Biochemist: The target is a DUF2690 domain-containing protein from Actinomycetes, possibly just one domain of it: MSIKSAIATGLTLGTLSIVVGAVPAMAATSGCGNVCDGKNPDTYVATVDGTSKKCATDAVTLATKGQVELRYSAFCRTAWARDVDPGTWSYITIESYSGSTLRKRYKASAAWTPMVNDKNLVARGCHYSYDGEDEAAAGGTGHLDGCTTKH

The starting design is a 70-residue minibinder: QELESDFGDLSIRIEERDGEYAAYLLNAKGRRIASVEGLADLESARSYAEHILRYYKRRYERELEEERRR

Modelled complex:
Amino acid sequence: MSIKSAIATGLTLGTLSIVVGAVPAMAATSGCGNVCDGKNPDTYVATVDGTSKKCATDAVTLATKGQVELRYSAFCRTAWARDVDPGTWSYITIESYSGSTLRKRYKASAAWTPMVNDKNLVARGCHYSYDGEDEAAAGGTGHLDGCTTKH
Amino acid sequence: QELESDFGDLSIRIEERDGEYAAYLLNAKGRRIASVEGLADLESARSYAEHILRYYKRRYERELEEERRR
């Protein structure tokens, strides 16, 4: 089970003879739910548990594969893919899974995808390349370069 | 030579197919330079298109500024 909240650095070895204590659990939000599917994490203002903010505000990277990052907002409990070096002959995807079943997939030839709900779900980001402008303009599948692990 | 035509006259096209929406950013020659696909409704496609247009306009403006410094 992966932990999707950023926990501060753990205790260093040899500091004290203390009980190996769990880092205090961060209270999970209710998340945005499926209403956030397809929304832009950088501009859409989500309201979760009475608080309103953009999901990208506190986003962290859960996984990386090559130039694609799986980004995650613990506040919204949403995920999206980010391309750290977006090119003109490439695209990225975000894929949301319920168990083994693909729930949502967005394809973007841009620096980041729309987000997907990731509450009690898993997601991954993938990067694809084309051989050139004509293939990219045709909008085909291209070549899969890799995907992050699912989180 | 044609830096302005590649970045300056960007336009947005939104298409619907089989209940899904796609948004495309096109240059002045009609070539796709950015896109998003698979969105469930027009509002989402329009919102995302406005976002990618602003992102690529900033890139174009930065390139013009860099050219001016040369």

Where do they meet?

Structural biologist: The binder's third strand pairs, through Ser35 and Glu37, with the backbone of target Ser109 and Lys107. Its second helix lies against target loops carrying Asn40 and Ala111 to Pro114. All structures and binding effects here are computed estimates, which only experiments could confirm.

Biochemist: What does the Y56W swap do?

Structural biologist: Tyr56, on that helix, only grazes target Ser109 and Ala110. Computed binding stays level. Tryptophan rests on target Thr88 and hydrogen-bonds to the Ser109 backbone, but binder Glu2 nears the like-charged target Glu133, perhaps offsetting the gain.

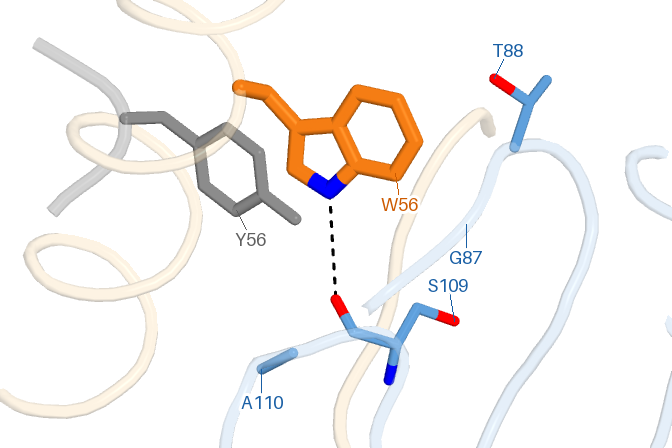
Y56W near target Thr88, Ser109 and Ala110, with the old side chain gray, the new one orange and target residues blue. The close-ups each come from a single predicted structure, whose polar contacts are dashed; the text goes by what most predictions agree on, which may be fewer bonds.

Biochemist: And R31K?

Structural biologist: Arg31, in a binder loop, lies against target Glu133 and forms salt bridges with it and Asp134. The mutant ties by the score. Lysine keeps the Asp134 bridge and touches Ala137, so either positive residue seems to suit this acidic patch.

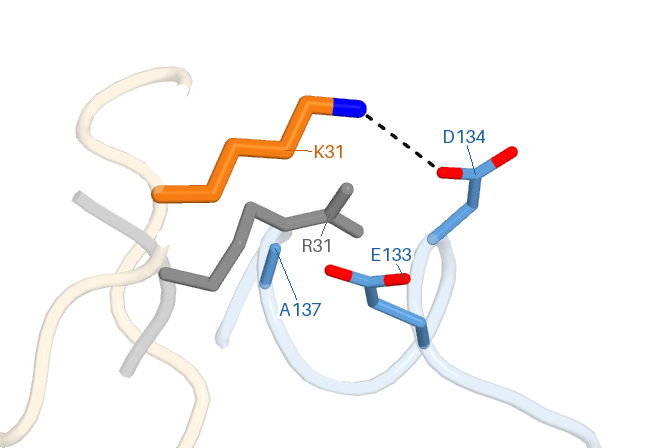
R31K with target Glu133, Asp134 and Ala137.

Biochemist: What about A34V with Y56F?

Structural biologist: Ala34, on the pairing strand, skims target Ser109, as does Tyr56. Computed binding hardly moves. Valine meets Ser109 and phenylalanine meets Thr88, but this extra packing brings no evident benefit.

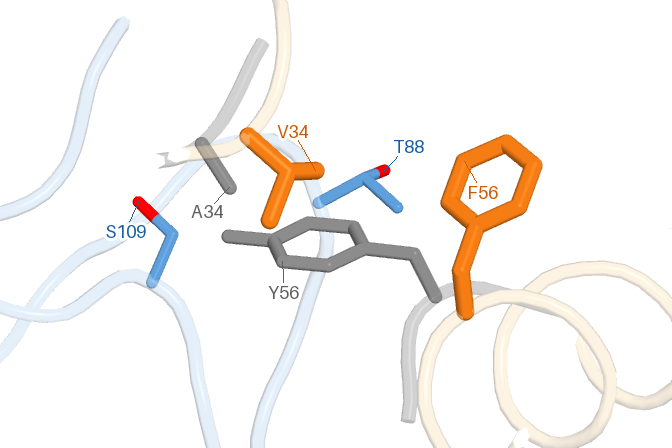
A34V and Y56F with target Thr88 and Ser109, the old binder laid onto the new pose.

Biochemist: How about A34L alone?

Structural biologist: It replaces the same lightly touching alanine, and the score is again about equal. Leucine reaches target Ser109, and binder Arg62 pairs with target Asp85. Position 34 apparently accepts bulk without rewarding it.

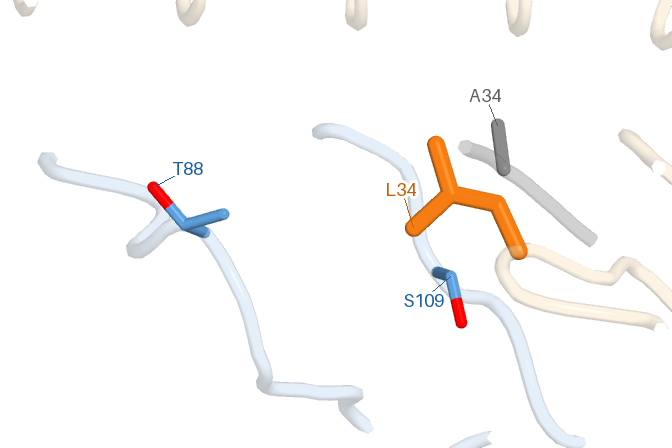
A34L with target Thr88 and Ser109.

Biochemist: What happens with H51S?

Structural biologist: His51, on the second helix, leans on target Trp112. Computed binding goes up sharply, making this the current lead. Serine still touches Trp112 and hydrogen-bonds to target Asn40 and Asp42. Binder Ser47 gains a backbone hydrogen bond with Asn40, and Arg54 a salt bridge to Asp42. The small hydroxyl side chain probably lets the helix settle against this polar loop.

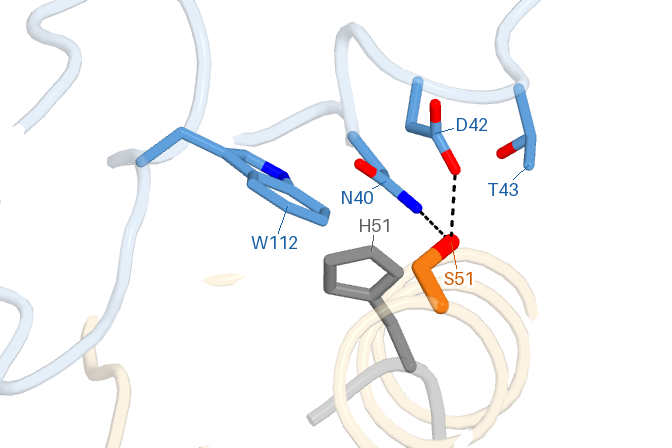
H51S with target Asn40, Asp42, Thr43 and Trp112.

Biochemist: Add S35E and Y48M to that lead.

Structural biologist: Ser35 pairs with target Ser109, while Tyr48, on the helix, contacts Asn40 and Trp112 and hydrogen-bonds to the latter's backbone. The mutant is far inferior by the score. Glutamate adds a salt bridge to target Lys107, but methionine lacks tyrosine's hydrogen bond, and Ser51 lets go of Asp42. That weakened loop contact may matter, though this pair cannot show which swap is responsible.

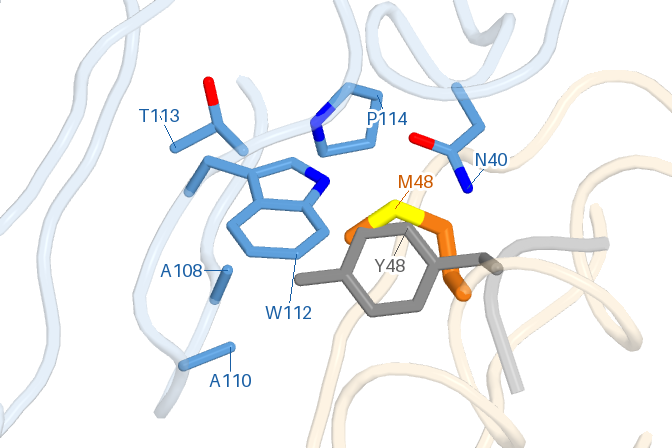
Y48M with target Asn40, Trp112 and Pro114.

Biochemist: And D41Q with S47H?

Structural biologist: Asp41, in a binder loop, forms a salt bridge with target Lys39, and Ser47, on the helix, hydrogen-bonds to Asn40 and Thr43. Computed binding goes down steeply. Both replacements make only glancing contact, and binder Ala40 leaves target Gly38 and Lys39. Lost charge and a crowding ring could each contribute.

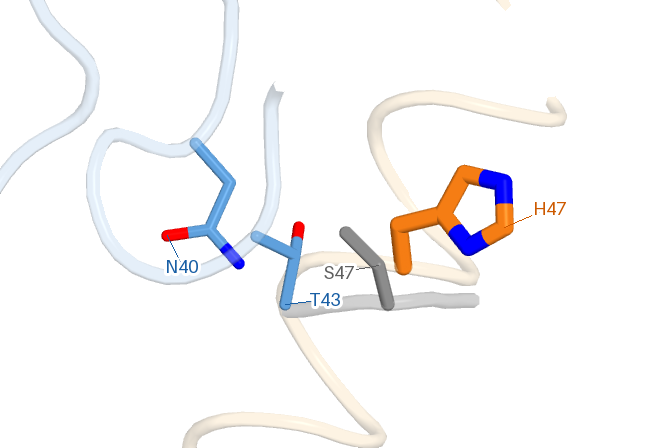
S47H with target Asn40 and Thr43.

Biochemist: What does R59Y give?

Structural biologist: Arg59, further along the helix, hydrogen-bonds to the backbone of target Pro86. By the score, the mutant is much inferior. Tyrosine finds no stable contact, and binder Tyr55 also loses Pro86. Arginine's long, flexible hydrogen-bond donor probably secures this end of the helix.

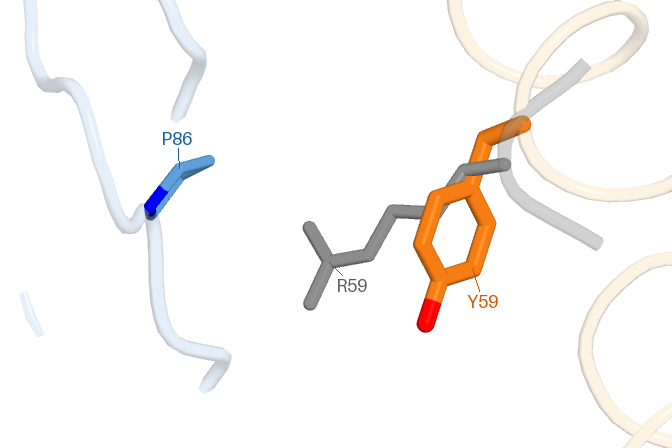
R59Y with target Pro86.

Biochemist: What about L39N with R59L?

Structural biologist: Leu39, on the pairing strand, rests on target Pro114, and Arg59 holds Pro86. Computed binding goes down a long way. Asparagine only brushes Gly38 and Pro114, while leucine has no lasting partner and no side-chain donor. This fits a need for arginine, although two swaps are involved.

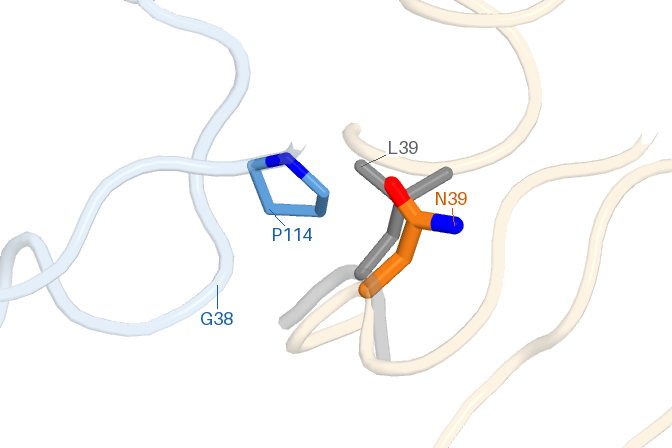
L39N with target Gly38 and Pro114.

Biochemist: And V36D with S51H?

Structural biologist: Val36, on the strand, sits against target Ala108 and Pro114, and Ser51 bonds to Asn40 and Asp42. This mutant is greatly inferior by the score. The binder shifts, histidine retains only Trp112, and aspartate gives up Pro114 while bonding to the Ser109 backbone. Undoing the serine swap likely hurts, and a charge on that nonpolar patch may add to it.

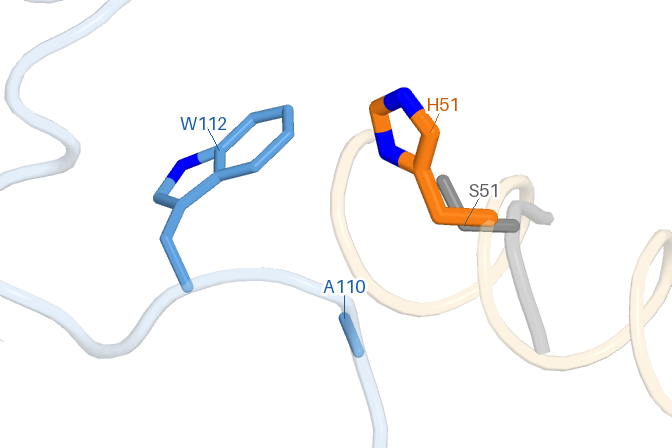
S51H with target Ala110 and Trp112, the old binder laid onto the new pose.

Biochemist: How do E37H and D41N fare?

Structural biologist: Glu37 pairs with the backbone of target Lys107, and Asp41 bridges to Lys39. Computed binding goes down. Histidine preserves the strand pairing and packs against Lys107, but asparagine holds nothing steadily, and Ala40 loses its contacts. Removing acids near two target lysines is a plausible cause.

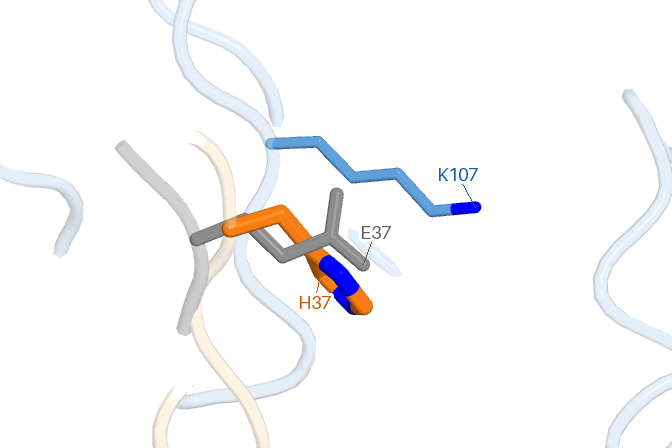
E37H with target Lys107.

Biochemist: What about L39Q with A40Q?

Structural biologist: Leu39 touches target Pro114, while Ala40, in the following loop, nestles against Gly38 and Lys39 with a backbone hydrogen bond to Gly38. The score marks the mutant as far inferior. Gln39 bonds to the Gly38 backbone, but Gln40 has no firm contact, and Asp41 and Ser47 lose bonds to the target. Longer side chains may fit this close approach poorly.

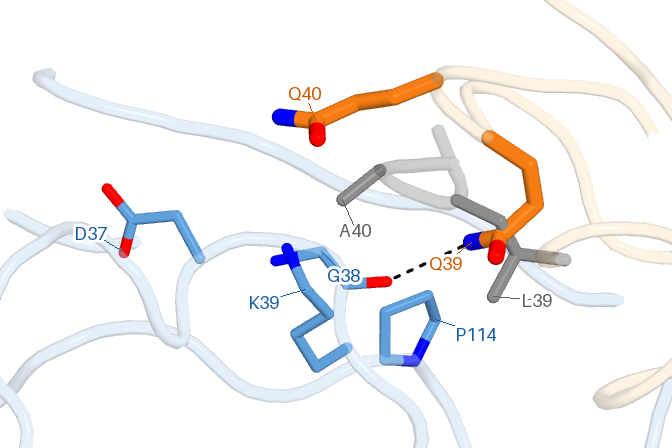
L39Q and A40Q with target Asp37, Gly38, Lys39 and Pro114.

Biochemist: And L39D with I52L?

Structural biologist: Leu39 lies on target Pro114, and Ile52, on the helix, on Trp112. Computed binding goes down heavily. Leu52 keeps Trp112 and adds Ala110, whereas Asp39 scarcely reaches Gly38. A charge beside the nonpolar proline ring may be costly, but neither swap is isolated.

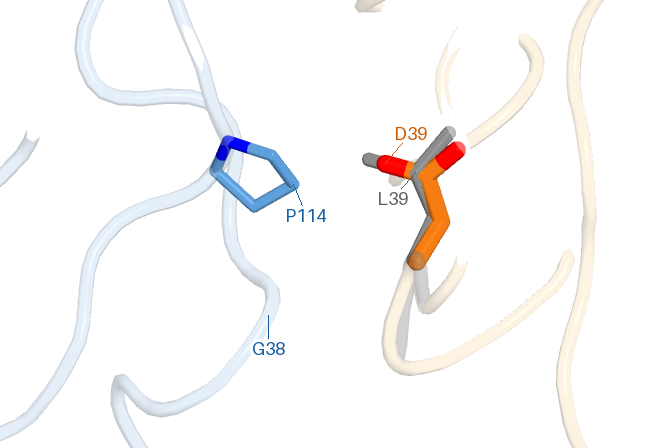
L39D with target Gly38 and Pro114.

Biochemist: What comes of I12T with Y48M?

Structural biologist: Ile12, on the first strand, has no persistent target contact, and Tyr48 engages Asn40 and Trp112. The mutant is superior by the score and becomes the current lead. Thr12 also stays off the target, methionine keeps both packing partners without the hydrogen bond, and binder Ser44 now touches target Lys39. These contacts don't explain the gain, and neither swap can take sole credit. Still, methionine is evidently acceptable, which casts suspicion on S35E in the earlier pair.

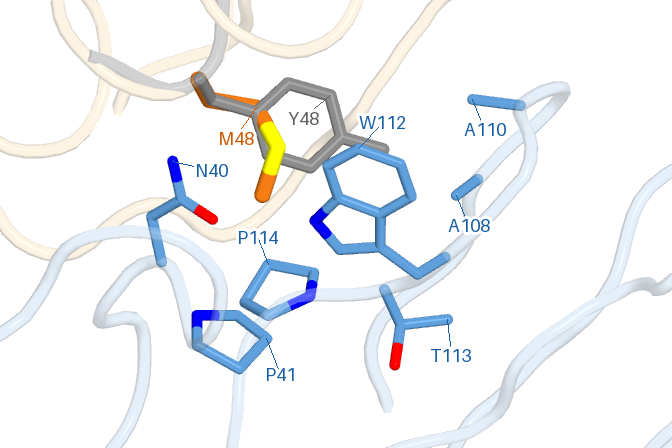
Y48M with target Asn40, Pro41, Trp112 and Pro114.

Biochemist: What does L39N do alone on this lead?

Structural biologist: Leu39 still rests on target Pro114. Computed binding is essentially unchanged, so the lead stands. Asparagine barely meets Gly38 and Pro114, and the Asp41 salt bridge disappears. Both contacts seem dispensable here, which points toward R59L in the earlier pairing.

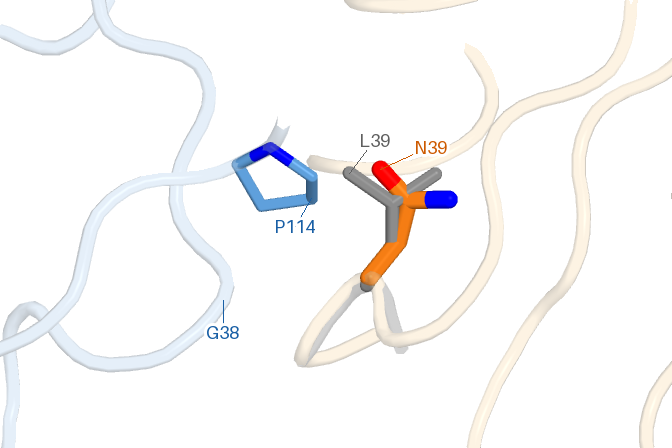
L39N with target Gly38 and Pro114.

Biochemist: And L39Y with Y55K?

Structural biologist: Besides Leu39 on target Pro114, this replaces Tyr55, which spans Pro86, Ala111 and Trp112. The mutant is markedly inferior by the score. It yields no reliable binding arrangement, so new contacts can't be read. Crowding at 39 or loss of the broad aromatic face at 55 could be responsible.

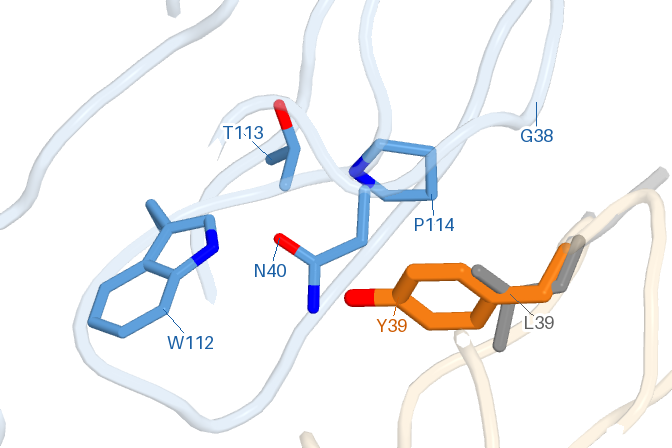
L39Y with target Gly38, Trp112 and Pro114.

Biochemist: How about R31Y with D41P?

Structural biologist: Arg31 bridges to target Glu133, and Asp41 to Lys39. Computed binding goes down. Tyrosine finds no regular partner, proline just skims Lys39, and Ala40 loses its hold. Two charge pairs vanish together, and proline may also distort the loop.

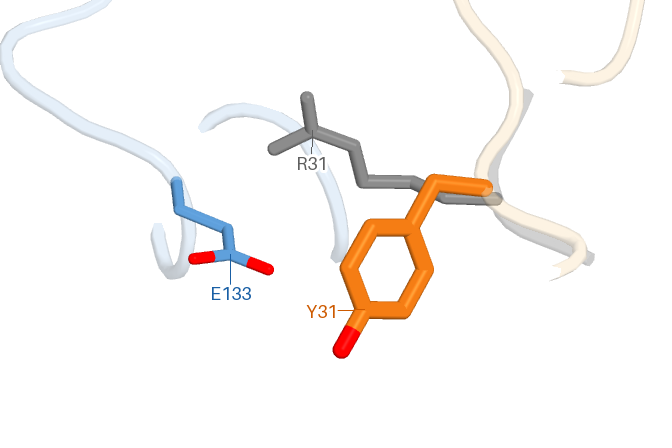
R31Y with target Glu133.

Biochemist: And I52Q?

Structural biologist: In the current lead, Ile52 only grazes target Ala110. The score puts the two about even. Glutamine packs against Ala110 and hydrogen-bonds to the Ala111 backbone, but Ala40 leaves Gly38 and Lys39, so gains and losses may cancel.

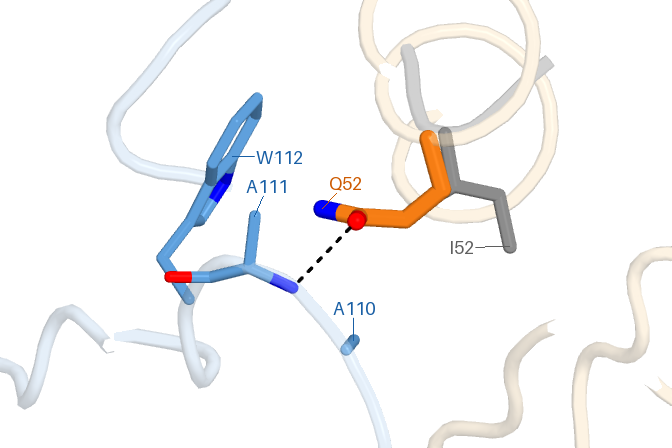
I52Q with target Ala110, Ala111 and Trp112.

Biochemist: Which design is best overall?

Structural biologist: The one carrying H51S, I12T and Y48M, far superior to the start by the score and with a confidently predicted interface: QELESDFGDLSTRIEERDGEYAAYLLNAKGRRIASVEGLADLESARSMAESILRYYKRRYERELEEERRR

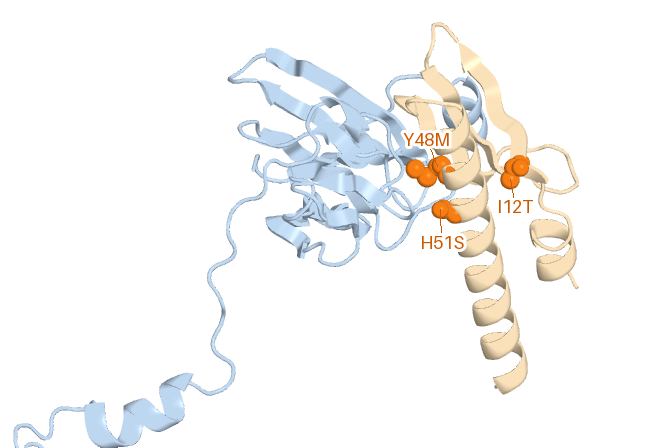
The final complex, with the target pale blue, the binder pale orange and side chains that differ from the start as orange spheres.

Biochemist: So what does this target want from a binder?

Structural biologist: The predictions favor a strand paired with target Lys107 and Ser109, with nonpolar Val36 over Ala108 and Pro114, and a helix fitted against the Asn40 loop. The clearest preferences are small, polar Ser51, bonding to target Asn40 and Asp42, and Arg59, reaching the Pro86 backbone. Binder Ser47 and Arg54 extend the polar network, while Met48 and aromatic Tyr55 cover target Trp112. Arginine or lysine at 31 suits the acidic patch at Glu133. Small Ala40 and acidic Asp41 look worth keeping, though they were changed only in pairs and their contacts can lapse without penalty.

The predictions argue against histidine at 51 and tyrosine at 59 and, less certainly, against leucine at 59, acids at 35, 36 or 39, bulk at 40 or 47, and lysine at 55. Positions 34, 52 and 56 tolerate some change, but extra contacts there bring no computed gain.